Student: Which surface of the target, a bacterial cupin, does this minibinder cover?

Target: MSTVMKKSFDNPDEVRAPDKANVSVCDLGGIAAAKLVLQPGWSWETCVKPMVGGESCQAKHVGTVISGQMAAKHNDGTEQVFGPGDVYVIEPGHNGWVVGNEEVIAFEFNSTAAQTYAKTD

Starting binder: NPERRAELRRILRKYFAGFQKMAERYAAVMRDPEKSRKEKRKFRRYYRRYMRNLYRLMLDELLAVLQ

Predicted structure:
């Protein structure tokens, strides 16, 4: 087992392509890293819910936005918009969407791409 | 050209897991007796779009190598 592990999003363990999204996933031995590229018009409700079901996303997201803007609204009513340089945590029970007409690029860690599949497989 | 061939193989391997996992999920949804006919039709439409999106991403990379 390697105590210093490297992977590249140019050669990920999996590419996922939900509607309006390109998600590259690297498995780092207990930590999942993801690069998200989300097109304008992307939302969990319209692009992910049809595949995974449920009333809201139950994944926990920890990440940062590199470019574009996205928003999340939790079932408790809390809503935030995230832009370049923002770091975020989004607790289970939320919806998310791209804000505006710019593509969103974000990196997430330990928040698997539950948007593509049933919650955490 | 062995470098080109290796890059083409890398790209195919890069996308293989995603194709495999979504195909398995599709089969599981279609076999699920608790899913209605409407739910299965809706998922089939989503599945086709997902696979087309994934294929387009892979094809774009393959064509870039072949230029």
């Amino acid at each position: 087992m390697s105590t210093v592990m490297k992977k590249s999003f140019d050669n990920p363990d999996e590419v996922r392509a939900p509607d309006k999204a390109n998600v590259s996933v690297c498995d780092l031995g207990g930590i999942a890293a993801a690069k998200l590229v989300l097109q304008p018009g992307w939302s969990w409700e319209t692009c992910v819910k049809p595949m995974v079901g449920g009333e809201s996303c139950q994944a926990k997201h920890v990440g940062t936005v590199i470019s574009g803007q996205m928003a999340a609204k939790h079932n408790d009513g809390t809503e935030q918009v995230f832009g370049p340089g923002d770091v975020y945590v989004i607790e289970p029970g939320h919806n998310g969407w791209v804000v505006g007409n710019e593509e969103v690029i974000a990196f997430e860690f330990n928040s698997t791409a539950a948007q593509t599949y049933a919650k955490t497989d | 050209n062995p470098e080109r061939r290796a890059e083409l193989r890398r790209i195919l391997r890069k996308y293989f897991a995603g194709f495999q996992k979504m195909a398995e999920r599709y089969a599981a949804v279609m076999r699920d007796p608790e899913k209605s006919r409407k739910e299965k039709r809706k998922f089939r439409r989503y599945y086709r779009r997902y696979m087309r999106n994934l294929y387009r991403l892979m094809l774009d990379e393959l064509l870039a190598v072949l230029q």

Tutor: Its two helices lie across the target's loops and strands from D10 to N22, and a helical patch around M51. The structures and every effect on binding come from computer prediction, not measurement.

Student: Each round changes the binder in the template, the best design so far. What do R25H and F43Y do?

Tutor: R25 in helix 1 and F43 in helix 2 both touch target M51, and R25 hydrogen-bonds to its backbone. Predicted binding is about the same, so the template stays. Neither new residue keeps a steady contact, suggesting that the old ones are dispensable.

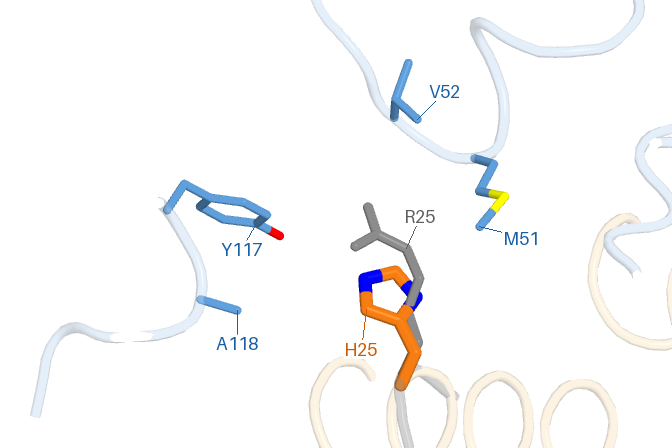
R25H near target M51 and V52, with the old side chain gray, the new one orange and target residues blue. Each close-up shows one of several predicted models, with close polar atoms joined by dashes; the discussion ignores those that don't recur across predictions.

Student: What about K14V with E61R?

Tutor: K14 in helix 1 hydrogen-bonds to the backbone of target D10 and touches P12 and V15, while E61 in helix 2 has no steady partner. The pair is predicted to bind better and becomes the template. V14 touches target E14, R61 takes over the D10 backbone bond, and binder R49 gains a salt bridge to target D19. Arginine plausibly suits this acidic stretch better than glutamate, though neither change is tested alone.

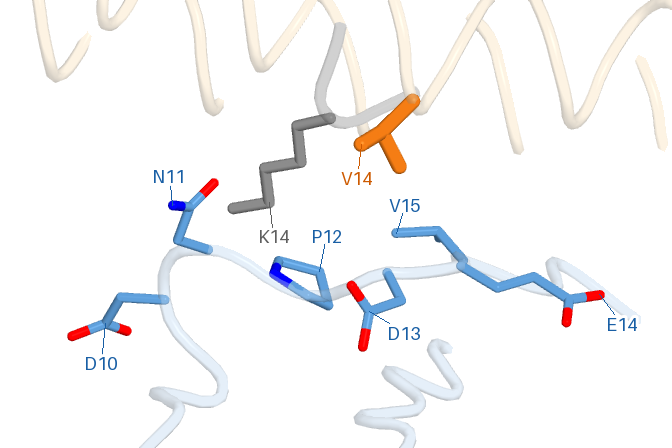
K14V beside target residues D10 through V15.

Student: And R25A with Y50D?

Tutor: R25 bonds to the target's M51 backbone. Y50 in helix 2 lies against target R16, A17, P18 and M51, and hydrogen-bonds to the A17 backbone. Predicted binding is much weaker, with no reliable placement of the binder. Since R25 is replaceable in the first round, suspicion falls on losing tyrosine's broad ring.

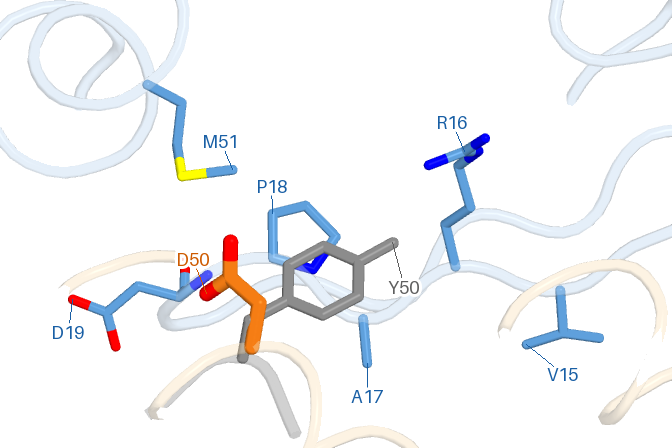
Y50D beside target R16, A17, P18 and M51.

Student: How do V14R and Y50I fare?

Tutor: V14 touches target E14, and Y50 covers the stretch from R16 to P18. This variant is predicted to bind far worse, and its position is uncertain. Isoleucine is hydrophobic but has neither ring nor hydroxyl, which may matter, although V14R could contribute.

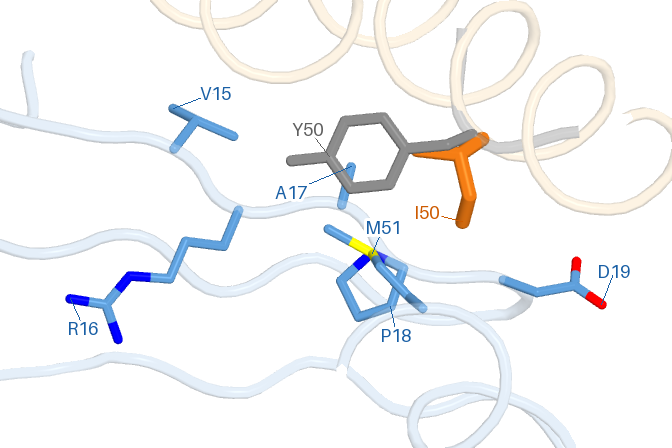
Y50I near target R16, A17 and P18.

Student: What happens with R10F and N53Q?

Tutor: R10 in helix 1 only grazes target N11. N53 in helix 2 touches target A17 and hydrogen-bonds to the backbones of A17, P18 and A21. The pair is computed to be unfavorable. F10 meets target N11 and P12, while Q53 keeps the P18 and A21 bonds but loses the one to A17. Perhaps the longer amide fits this loop less well, or phenylalanine suits its polar neighbor poorly.

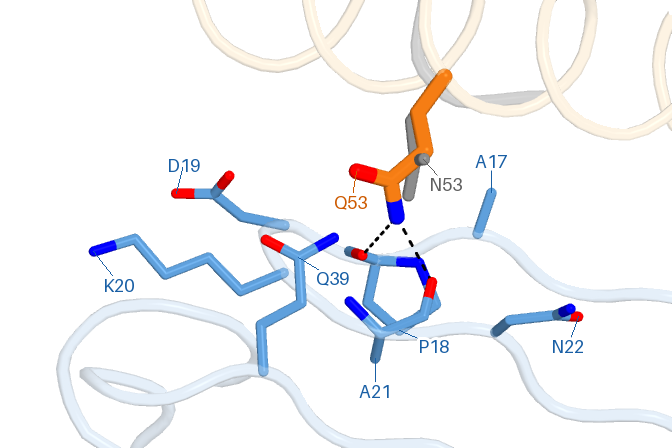
N53Q beside target A17, P18 and A21.

Student: And Y15H with L57I?

Tutor: Y15 in helix 1 rests against target V15, and L57 in helix 2 against target N22. Predicted binding is stronger, and both changes enter the template. H15 and I57 keep the same partners, while binder V14 gains target D13 and R61 gains target P12. The binder may settle more snugly, but the contacts don't show which change is responsible.

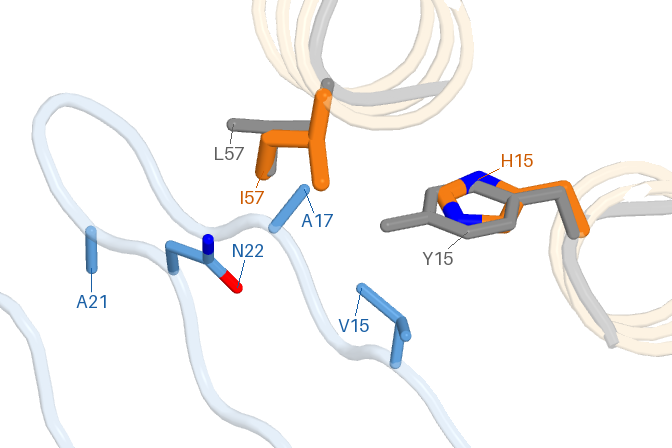
L57I and Y15H near target V15, A17 and N22.

Student: What comes of V14K and Y50T?

Tutor: V14 now touches target D13, E14 and V15, and Y50 still holds R16 to P18. The changes are predicted to be very harmful, leaving no dependable binding arrangement. Lysine at 14 is tolerated in the starting design, so the likelier cause is threonine being too small to replace tyrosine.

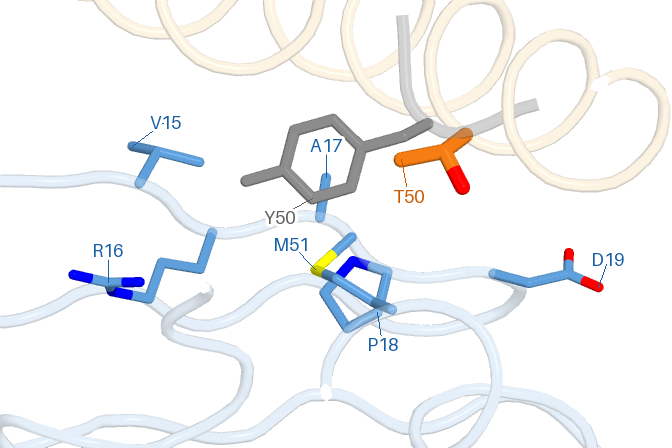
Y50T beside target R16, A17 and P18.

Student: How about E7Y with I57Y?

Tutor: E7 in helix 1 has no lasting contact, and I57 touches target N22. The variant is predicted to bind worse. Yet Y7 reaches target D10 and N11, bonding to the D10 backbone, and Y57 spreads over A17, A21 and N22. These added contacts don't explain the decline, and they show that touching more need not mean fitting better.

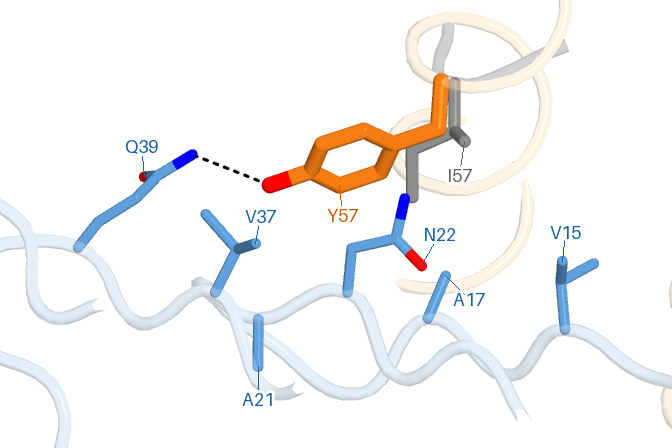
I57Y near target A17, A21 and N22.

Student: What do N53D and R61F do?

Tutor: N53 bonds to the target backbone at A17, P18 and A21, while R61 bonds to the D10 backbone and touches P12. Predicted binding is far weaker, with no trustworthy pose. Asparagine and arginine can donate hydrogen bonds to backbone carbonyls, whereas charged aspartate and phenylalanine cannot, so either loss could be responsible.

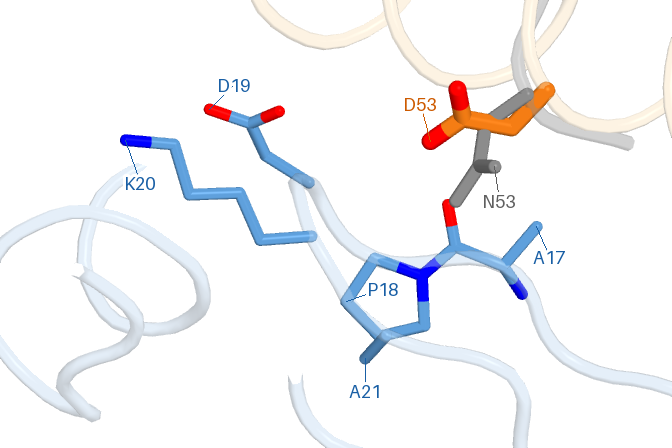
N53D laid onto the template's pose, near target A17, P18 and A21.

Student: And R10W with Y50F?

Tutor: R10 now hydrogen-bonds to target N11, and Y50 to the A17 backbone. The pair is computed to be strongly unfavorable. W10 bonds to the target's P12 backbone instead. F50 touches A17, P18 and M51, but loses R16 and the A17 bond. That suggests tyrosine's hydroxyl matters as well as its ring, though tryptophan may share the blame.

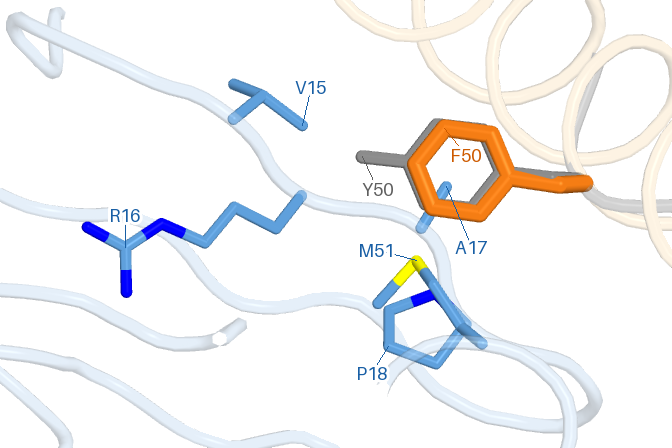
Y50F beside target A17, P18 and M51.

Student: What about N53I and I57S?

Tutor: N53 grips the backbone of the target's A17 to A21 loop, and I57 meets N22. This design is predicted to bind much worse and cannot be placed with confidence. Isoleucine's side chain forms no hydrogen bonds and serine offers little packing surface, so both neighboring contacts probably suffer.

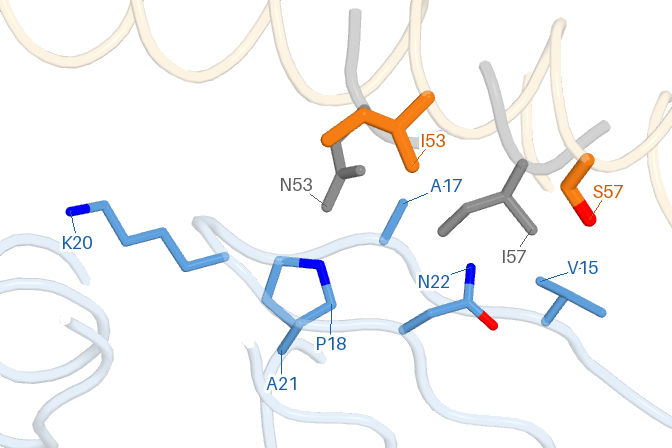
N53I and I57S near target A17, P18, A21 and N22.

Student: How does E7P with R61I turn out?

Tutor: E7 has no steady partner, while R61 holds target D10 and P12. Predicted binding is much weaker. Neither new residue makes a stable contact, although binder R10 gains a bond to the target's P12 backbone. Losing arginine's reach is a plausible cause, but proline could also disturb helix 1.

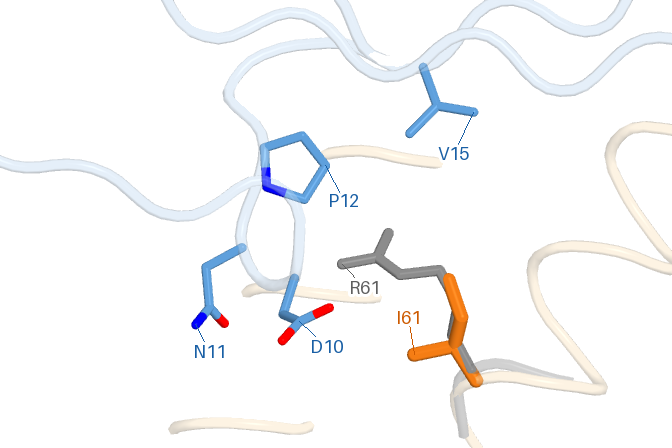
R61I near target D10, N11 and P12.

Student: And N53L with R61F?

Tutor: N53 bonds to the target backbone around P18, and R61 to that of D10. Together the changes are predicted to be severely harmful, and no convincing pose emerges. Leucine is roughly asparagine's size, so shape without hydrogen bonding may be insufficient, though R61F again confounds the comparison.

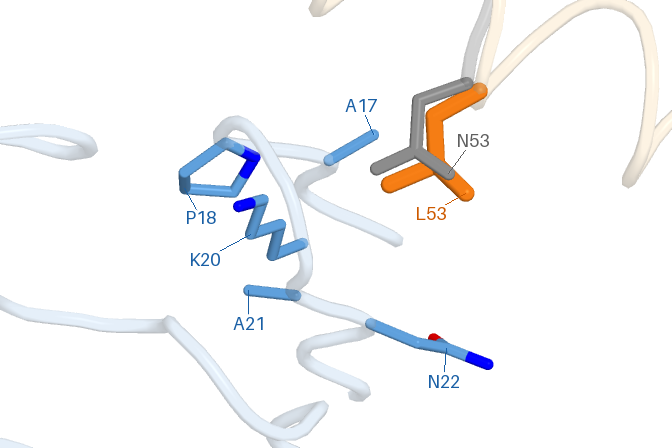
N53L laid onto the template's pose, near target A17, P18 and A21.

Student: What follows from R10T and I57Y?

Tutor: R10 bonds to target N11, and I57 touches N22. The pair is computed to be unfavorable. T10 has no steady contact. Y57 touches target A17, A21 and N22 and bonds to the A21 backbone, while binder N53 loses its own A21 bond and its packing against A17. The bulky ring may crowd N53, which would fit the earlier I57Y result, although that disruption appears only here.

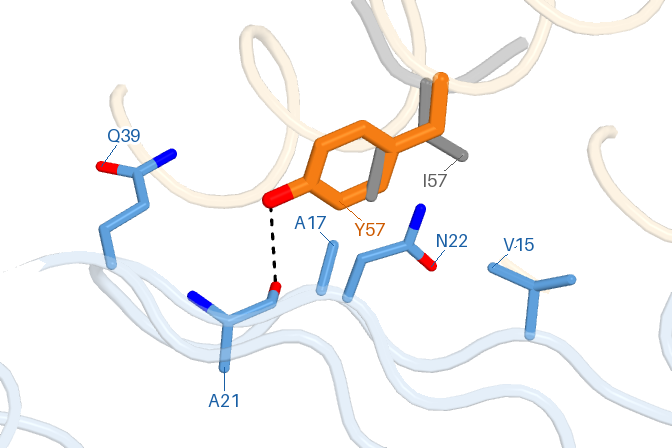
I57Y beside target A17, A21 and N22.

Student: How about Y50L and N53Y?

Tutor: Y50 and N53 sit a helical turn apart, and both bond to the target's A17 backbone. Predicted binding is far weaker, and the binder finds no reliable position. A tyrosine at 53 apparently cannot stand in for one at 50, and may be too large for asparagine's place.

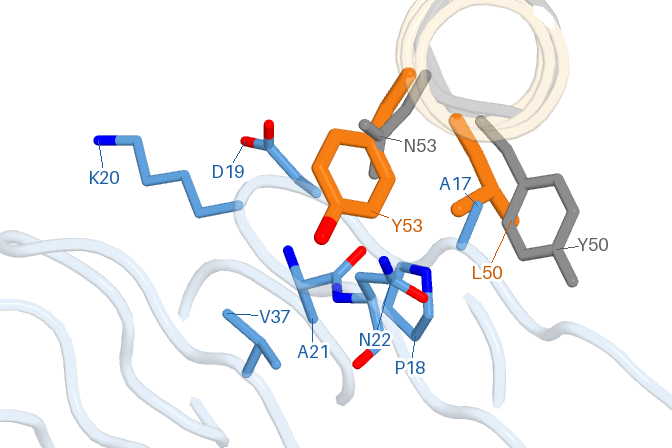
Y50L and N53Y laid onto the template's pose, near target A17, P18 and A21.

Student: And Y50M with L54V?

Tutor: Y50 covers target R16 to P18, and L54 in helix 2 touches target V15 and A17. The variant is predicted to bind much worse. M50 touches only P18 and M51, V54 keeps only A17, and binder R61 loses its D10 bond. Both replacements seem to cover the target's V15 to A17 stretch less well.

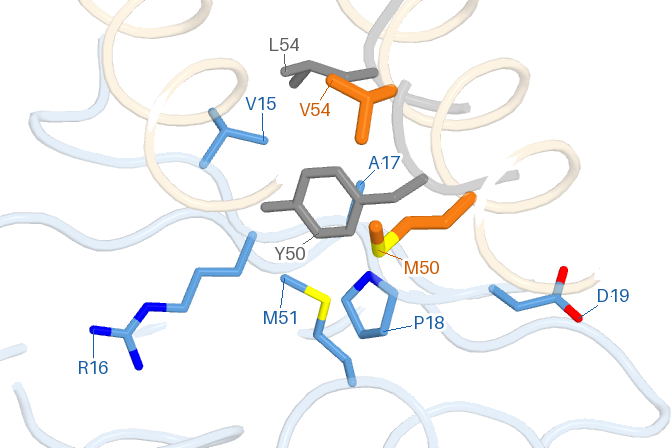
Y50M and L54V near target V15, A17, P18 and M51.

Student: Which design is best overall?

Tutor: The one carrying K14V, E61R, Y15H and L57I. It is predicted to bind far better than the start, with a confidently modelled interface.

Final binder: NPERRAELRRILRVHFAGFQKMAERYAAVMRDPEKSRKEKRKFRRYYRRYMRNLYRIMLDRLLAVLQ

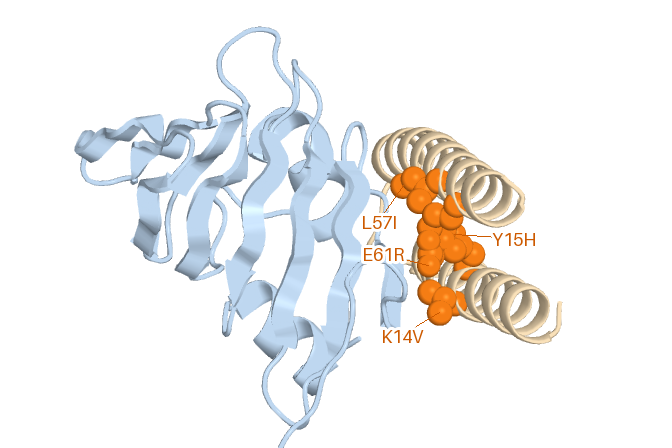
The final complex, with the target pale blue, the binder pale orange and side chains that differ from the start as orange spheres.

Student: So what does this target want from a binder?

Tutor: The predictions favor hydrogen bonds to its exposed backbone, supported by compact packing. On helix 2, that means tyrosine at 50 and asparagine at 53 for the target's R16 to A21 stretch, and arginine at 61 for D10. Leucine at 54 and isoleucine at 57 pack alongside, and R49 pairs with target D19. On helix 1, the best design has V14 and H15 against the target's D13 to V15 strand, R10 bonded to N11, and K21 paired with E14. Binder positions 25 and 43 look more tolerant.

Because the changes come in pairs, each preference is an inference. Still, the predictions argue against replacing Y50 or N53, putting hydrophobic residues at 61, using tyrosine or serine at 57, or adding aromatic rings merely to gain contacts.